The target was a transcriptional regulatory protein from Carboxydocella, or possibly one domain of it.

Target sequence: MVQPLRVLLIEDDPMVVEVNQSFINMIPGFQVIGALRQGSRAVEEIRYLHPDLVILDIYLPDTNGIQVIQQIRSTALPVDVIAITAAQDSETVQQMLRFGVVDYLIKPFKFERLKQALETYLERRKQLISKEQVDQKDIDQLAVPVIVQEKLKHTELPKGLNLFTLEQVLTCLRQKAIPLTAEEVAELVGVARVTARRYLEYLEKEELIQKEIQYGSVGRPVHRYFLR

The starting design, an 88-residue minibinder: MSKITEDEIYSMAQSGVREMKAAGLKNPKDIRIFLAALKEMRQPESVEEAYRQAERQLREARRRGDRKAEIALLFLRELIRRAIRRRR

Structure prediction before any mutation:
Amino acid sequence: MVQPLRVLLIEDDPMVVEVNQSFINMIPGFQVIGALRQGSRAVEEIRYLHPDLVILDIYLPDTNGIQVIQQIRSTALPVDVIAITAAQDSETVQQMLRFGVVDYLIKPFKFERLKQALETYLERRKQLISKEQVDQKDIDQLAVPVIVQEKLKHTELPKGLNLFTLEQVLTCLRQKAIPLTAEEVAELVGVARVTARRYLEYLEKEELIQKEIQYGSVGRPVHRYFLR
Amino acid sequence: MSKITEDEIYSMAQSGVREMKAAGLKNPKDIRIFLAALKEMRQPESVEEAYRQAERQLREARRRGDRKAEIALLFLRELIRRAIRRRR
């Protein structure tokens, strides 16, 4: 019997806490074990509760959520972080990536996006736990190319796109090393088909990936995407 | 018409927080009552059936004088009505 991953919510609005606790507890493999309204108490509460995952709203009334992440990392607490924010500016996003958040959700987001973030995290944990040693292939599946990160740091993302999901799409294309359709990317990344298409079209427009068109005998041409 | 989806349920929960706060209902007990009623909207086989169920629950809350349930169900019914309109 596998114990659910233990989730701590850091969110100042108690009504939002009620919503998120209700929906997260419905996702198999997760259990919300506590909620904090004050980011200043995060390190203390993490030490007391020993959560596996913190879901953190970046904008808190008492402190900046980025400072909370910095404190977590500086104290070497063994906890992963998913950030929730309204912020889309490139500086904030880069700070999140540097502090190793496992996902970054931009408000407003659909339940499927929250569910996908949690399910992806759970699957990643299972893959790493099932191996006594991590090889280069395992590391590469987790990494995002440095060159792409440098290009993205100077770019504002369109509304509704987040940098972490964008990086997951790029990682998917790099690891598969064959041209993929939007449907195949959506399945591999765990997002809706239309969502995957939005990310792919953005990446192709920004010339970070390429598109080829596959003509068939019936129906519309199929678009396949790949890294150079 | 089709069943209410999980994304719609979540969207209704988020709208419920926003709209109840705008109406001056900021106590988490208010949203808990709303969320309990919203949870039951997963069962109906169509959005129209969910609307009828919310209306029945609203009439019952009024009959027993449960003002907090009545208020929560008014918000829920309106959100379901919007979901019906989006499908038309």

The site on the target comprised loop residue D13, a helical face running from P14 to M26, loop residues F109 and K110, and helical residues F111, E112, L114 and K115. Every structure and binding outcome described here was computed rather than measured. Each variant was made from, and compared with, the best design so far, called the incumbent.

The first variant combined Y to K at position 10, in binder helix 1, with R to S at position 32, in helix 2. The predicted outcome was a large loss of binding. Y10 had hydrogen-bonded to target N20 and rested against F23, F109, K110 and F111, while R32 had formed a salt bridge with target E18. The variant could not be placed reliably, and either replacement may have been responsible.

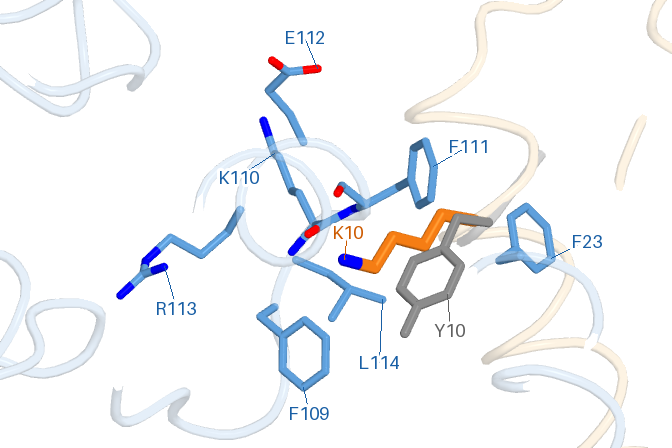
Y to K at position 10, overlaid on the incumbent's pose near target F23, F109 and F111, with the old side chain gray, the new one orange and target residues blue. These views use one predicted model apiece and draw its polar contacts as dashes; the text goes by what most predictions agree on, which may be fewer bonds.

For D to S at position 7 with L to I at position 35, modelled binding was sharply down. In helix 1, D7 had touched target K110 and hydrogen-bonded to the backbone of F111 and E112; the shorter serine only grazed that region. In helix 2, I35 kept leucine's contact with target V19 but lost E18. New contacts from binder K39 to target S22 and M26 evidently did not compensate.

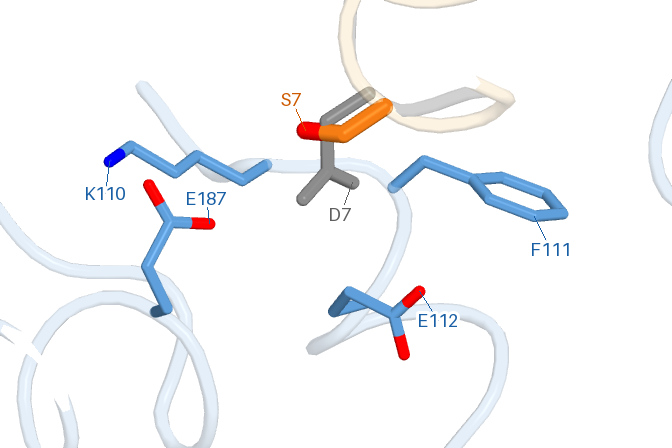
D to S at position 7, with target K110, F111, E112 and E187.

For this binder, I to Y at position 31 greatly hindered predicted binding. The helix 2 isoleucine had fitted against target M15 and E18. No dependable pose emerged with tyrosine, whose ring may have been too bulky for that space.

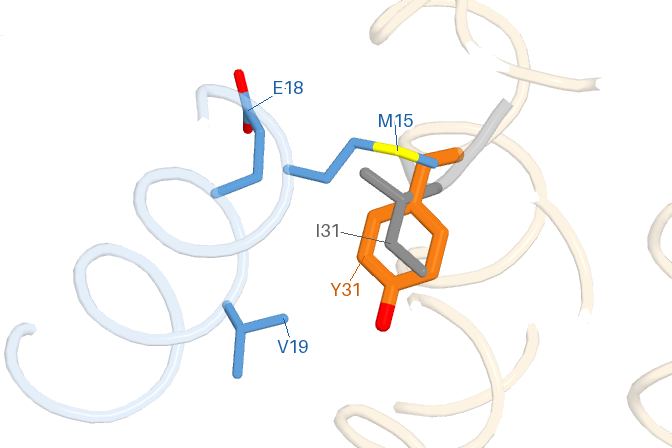
I to Y at position 31, with target M15, E18 and V19.

The next variant, R to F at position 42, was computed to be about neutral for binding. Both side chains lay against target M26 from helix 2, suggesting a tolerant position. Shifts elsewhere, including a salt bridge from binder E6 to target K115, brought no net benefit, and the replacement was not kept.

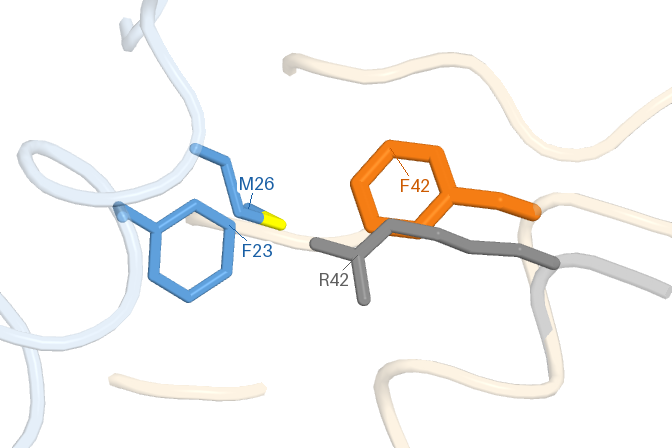
R to F at position 42, with target F23 and M26.

D to L at position 7 together with L to K at position 35 gave a far worse predicted binder. Its placement was uncertain. A leucine side chain cannot make aspartate's hydrogen bonds to the target backbone, and lysine brought charge to a position that had contacted nonpolar target V19, so either could have contributed.

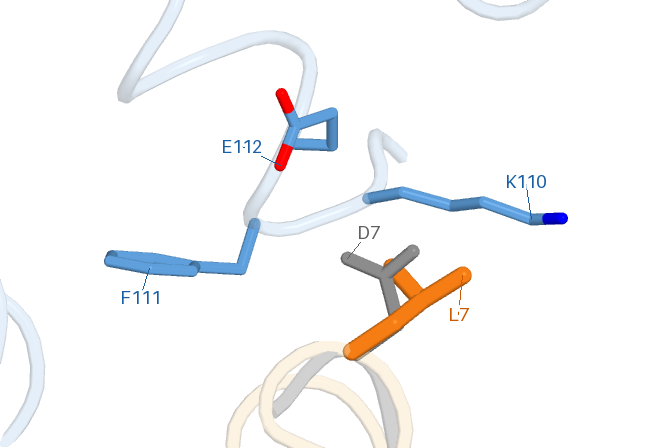
D to L at position 7, overlaid on the incumbent's pose near target K110, F111 and E112.

On its own, L to K at position 35 was a large regression from the incumbent in modelled binding. Again no reliable complex was obtained, so this replacement was sufficient for a severe loss. Although lysine might have paired with target E18, leucine's close fit against E18 and V19 apparently mattered more.

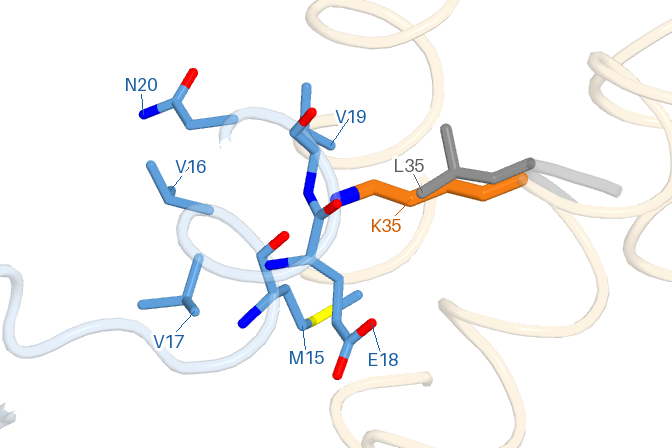
L to K at position 35, overlaid on the incumbent's pose near target E18 and V19.

The outcome of Y to P at position 10 was a large loss in predicted engagement. Proline removed both the aromatic ring and the hydrogen bond to target N20, and it may also have distorted helix 1, since it lacks a backbone amide hydrogen. The binding mode was unresolved.

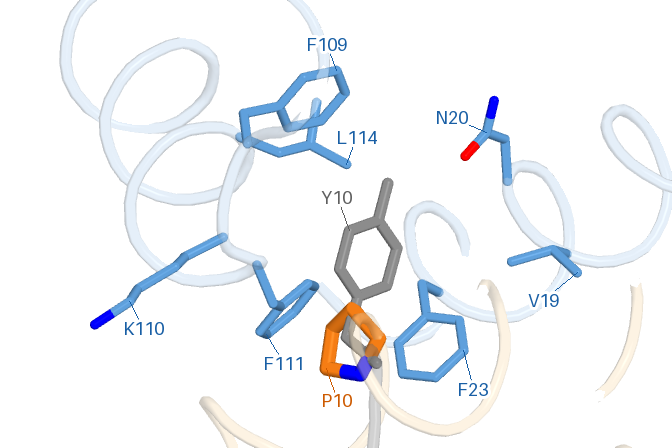
Y to P at position 10, overlaid on the incumbent's pose near target N20, F23, F109 and F111.

With M to L at position 20, computed binding was up by a wide margin. The helix 1 methionine had scarcely reached target M15, whereas leucine packed against it. A branched, less flexible hydrophobic side chain probably covered M15 more effectively. Binder Y10 lost its contact with target K110, which thus appeared dispensable. This variant became the incumbent, and L20 was carried forward.

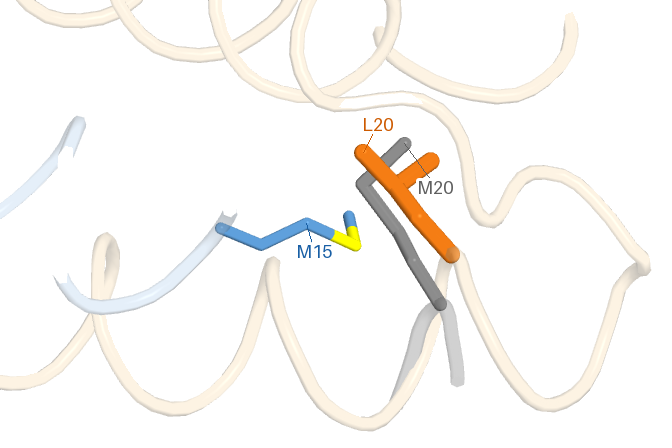
M to L at position 20, with target M15.

In that background, Y to I at position 10 severely hindered predicted binding. Tyrosine had lain among target V19, F23, F109 and F111 while bonding to N20; isoleucine yielded no trustworthy pose. Hydrophobicity alone therefore seemed insufficient, and the reach of the ring, its hydroxyl, or both were probably needed.

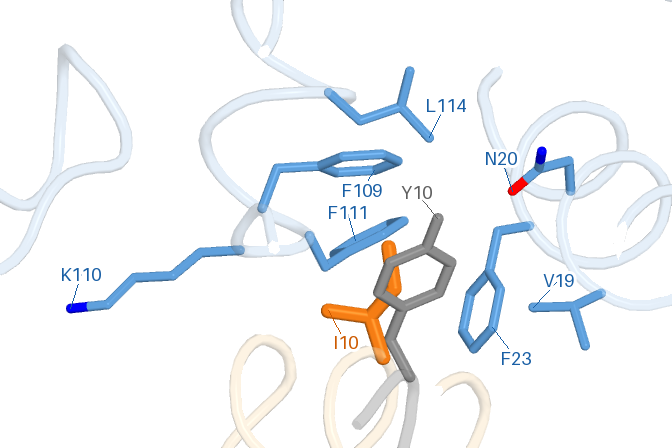
Y to I at position 10, with target V19, N20, F23, F109 and F111.

A variant with R to I at position 32 was strongly destabilizing for the modelled complex. Isoleucine still touched target E18 but could not form the salt bridge, and binder P28 also lost contact with E18. This suggested that the charge pair contributed more than packing alone could supply.

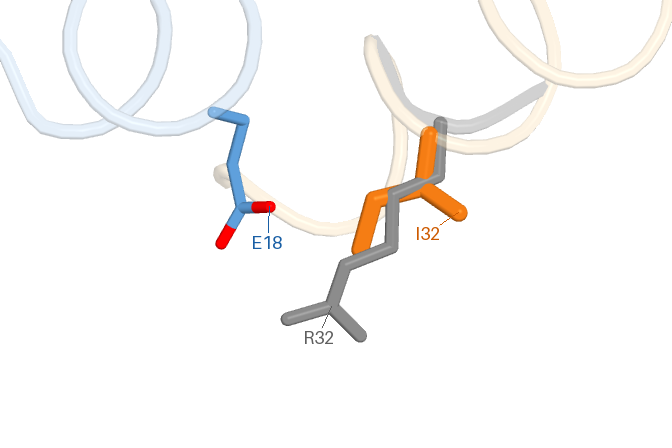
R to I at position 32, with target E18.

R to E at position 32 plus R to Y at position 42 produced a worse predicted binder. The salt bridge gave way to a negative charge beside target E18, a likely source of repulsion, while Y42 maintained contact with target M26. The contacts did not explain why this pair cost less than isoleucine at position 32 alone.

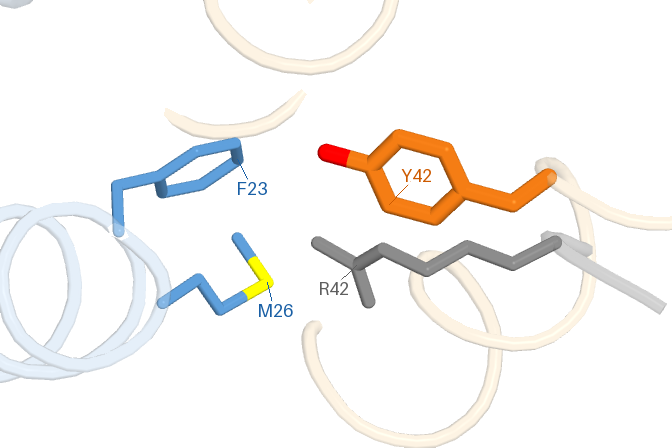
R to Y at position 42, with target F23 and M26.

D to N at position 7 with Q to K at position 14 fell behind the incumbent in computed binding. N7 retained aspartate's contacts and added hydrogen bonds to target E187. In helix 1, Q14 had only brushed target V19 and N20, whereas K14 bonded to the backbone of F109. Binder E6 paired with target K115 but also approached the like-charged E112. These contacts did not clearly account for the loss, but added hydrogen bonds were no guarantee of improvement.

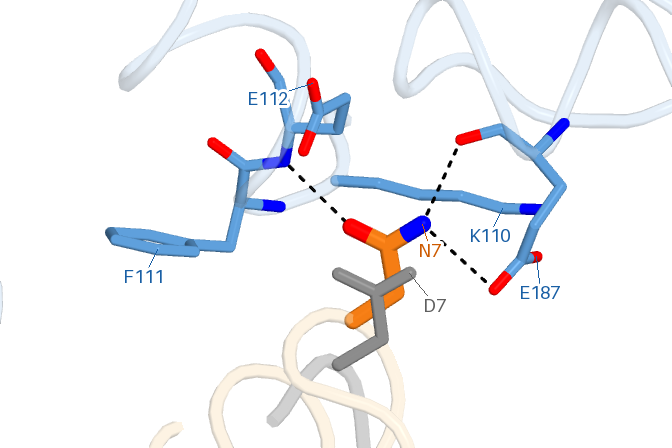
D to N at position 7, with target K110, F111, E112 and E187.

The result of L to Q at position 20 was a large drop in expected binding. Glutamine still lay against target M15, although binder P28 lost contact with target E18. A polar amide was presumably a poor substitute for leucine beside the nonpolar methionine.

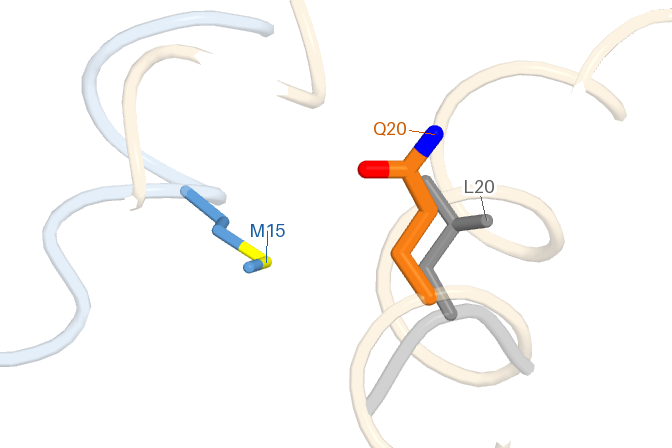
L to Q at position 20, with target M15.

For E to D at position 6 with L to G at position 35, predicted binding was far down, and no convincing pose was found. In helix 1, E6 had leaned on target F111, which the shorter aspartate might not reach. Glycine removed the side chain that had met target E18 and V19, and may have loosened helix 2. The two effects could not be separated.

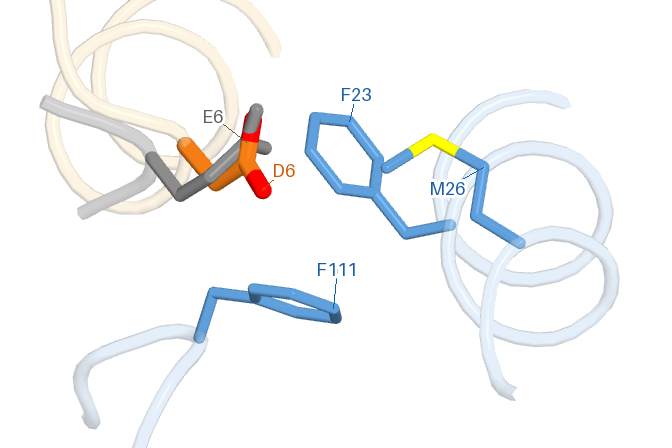
E to D at position 6, with target F23, M26 and F111.

A to V at position 13 greatly impaired modelled binding. The helix 1 alanine had nestled against target V19 and F23, and the valine variant could not be positioned with confidence. Its extra methyl groups probably crowded a tight junction between the helices.

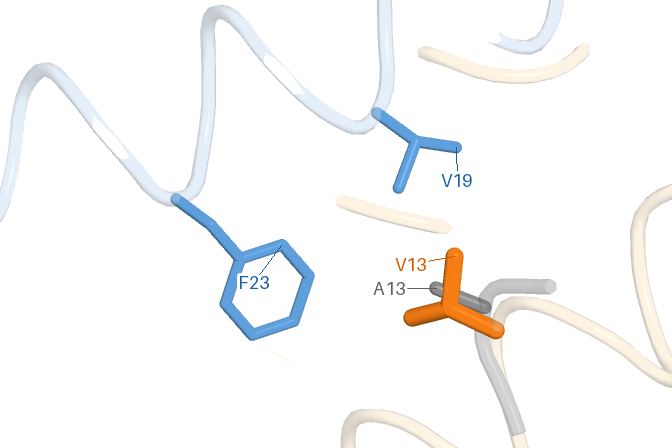
A to V at position 13, with target V19 and F23.

The variant pairing Q to M at position 14 with R to L at position 42 was stabilizing for the predicted complex. Where glutamine had made only glancing contact, M14 packed against target V16 and V19, while L42 largely withdrew from target M26. Binder K39 gained a hydrogen bond to target S22 and contact with M26, and binder E6 formed a salt bridge with target K115. Better coverage of the two valines was a plausible cause, although neither replacement was tested alone. Both were kept.

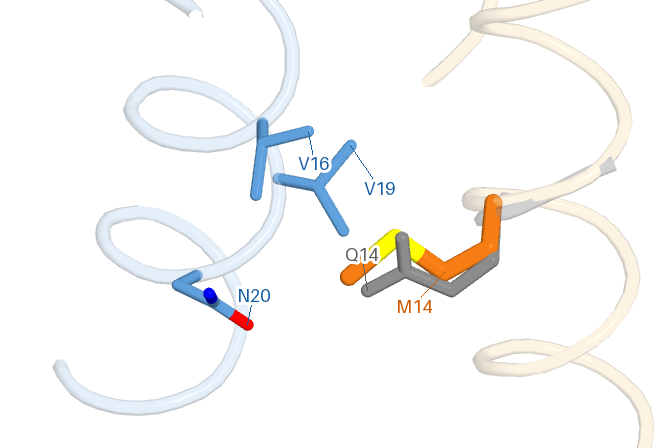
Q to M at position 14, with target V16, V19 and N20.

The best design overall thus carried Q to M at position 14, M to L at position 20 and R to L at position 42. Its interface was modelled with confidence, and it was predicted to bind far better than the starting design.

Final sequence: MSKITEDEIYSMAMSGVRELKAAGLKNPKDIRIFLAALKEMLQPESVEEAYRQAERQLREARRRGDRKAEIALLFLRELIRRAIRRRR

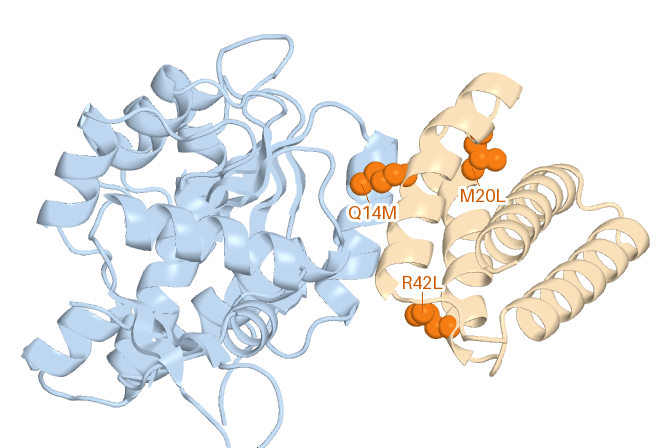
The final complex, with the target pale blue, the binder pale orange and side chains that differ from the start as orange spheres.

Taken together, the predictions favored a closely fitted hydrophobic interface with complementary charges around it. On binder helix 1, this meant tyrosine at position 10 for target N20 and the surrounding phenylalanines, a small alanine at 13 against target V19 and F23, and leucine at 20 on target M15. Methionine at 14 and aspartate at 7 were supported only by paired replacements. On helix 2, the models preferred isoleucine at 31, leucine at 35 and arginine at 32 opposite target E18. Position 42 appeared tolerant, and the salt bridge to target K115 was a poor guide, since it accompanied better, neutral and worse variants alike.

The predictions disfavored removing the tyrosine at binder position 10, adding bulk at 13 or 31, placing polar or charged side chains at 20 or 35, and giving up the positive charge at 32.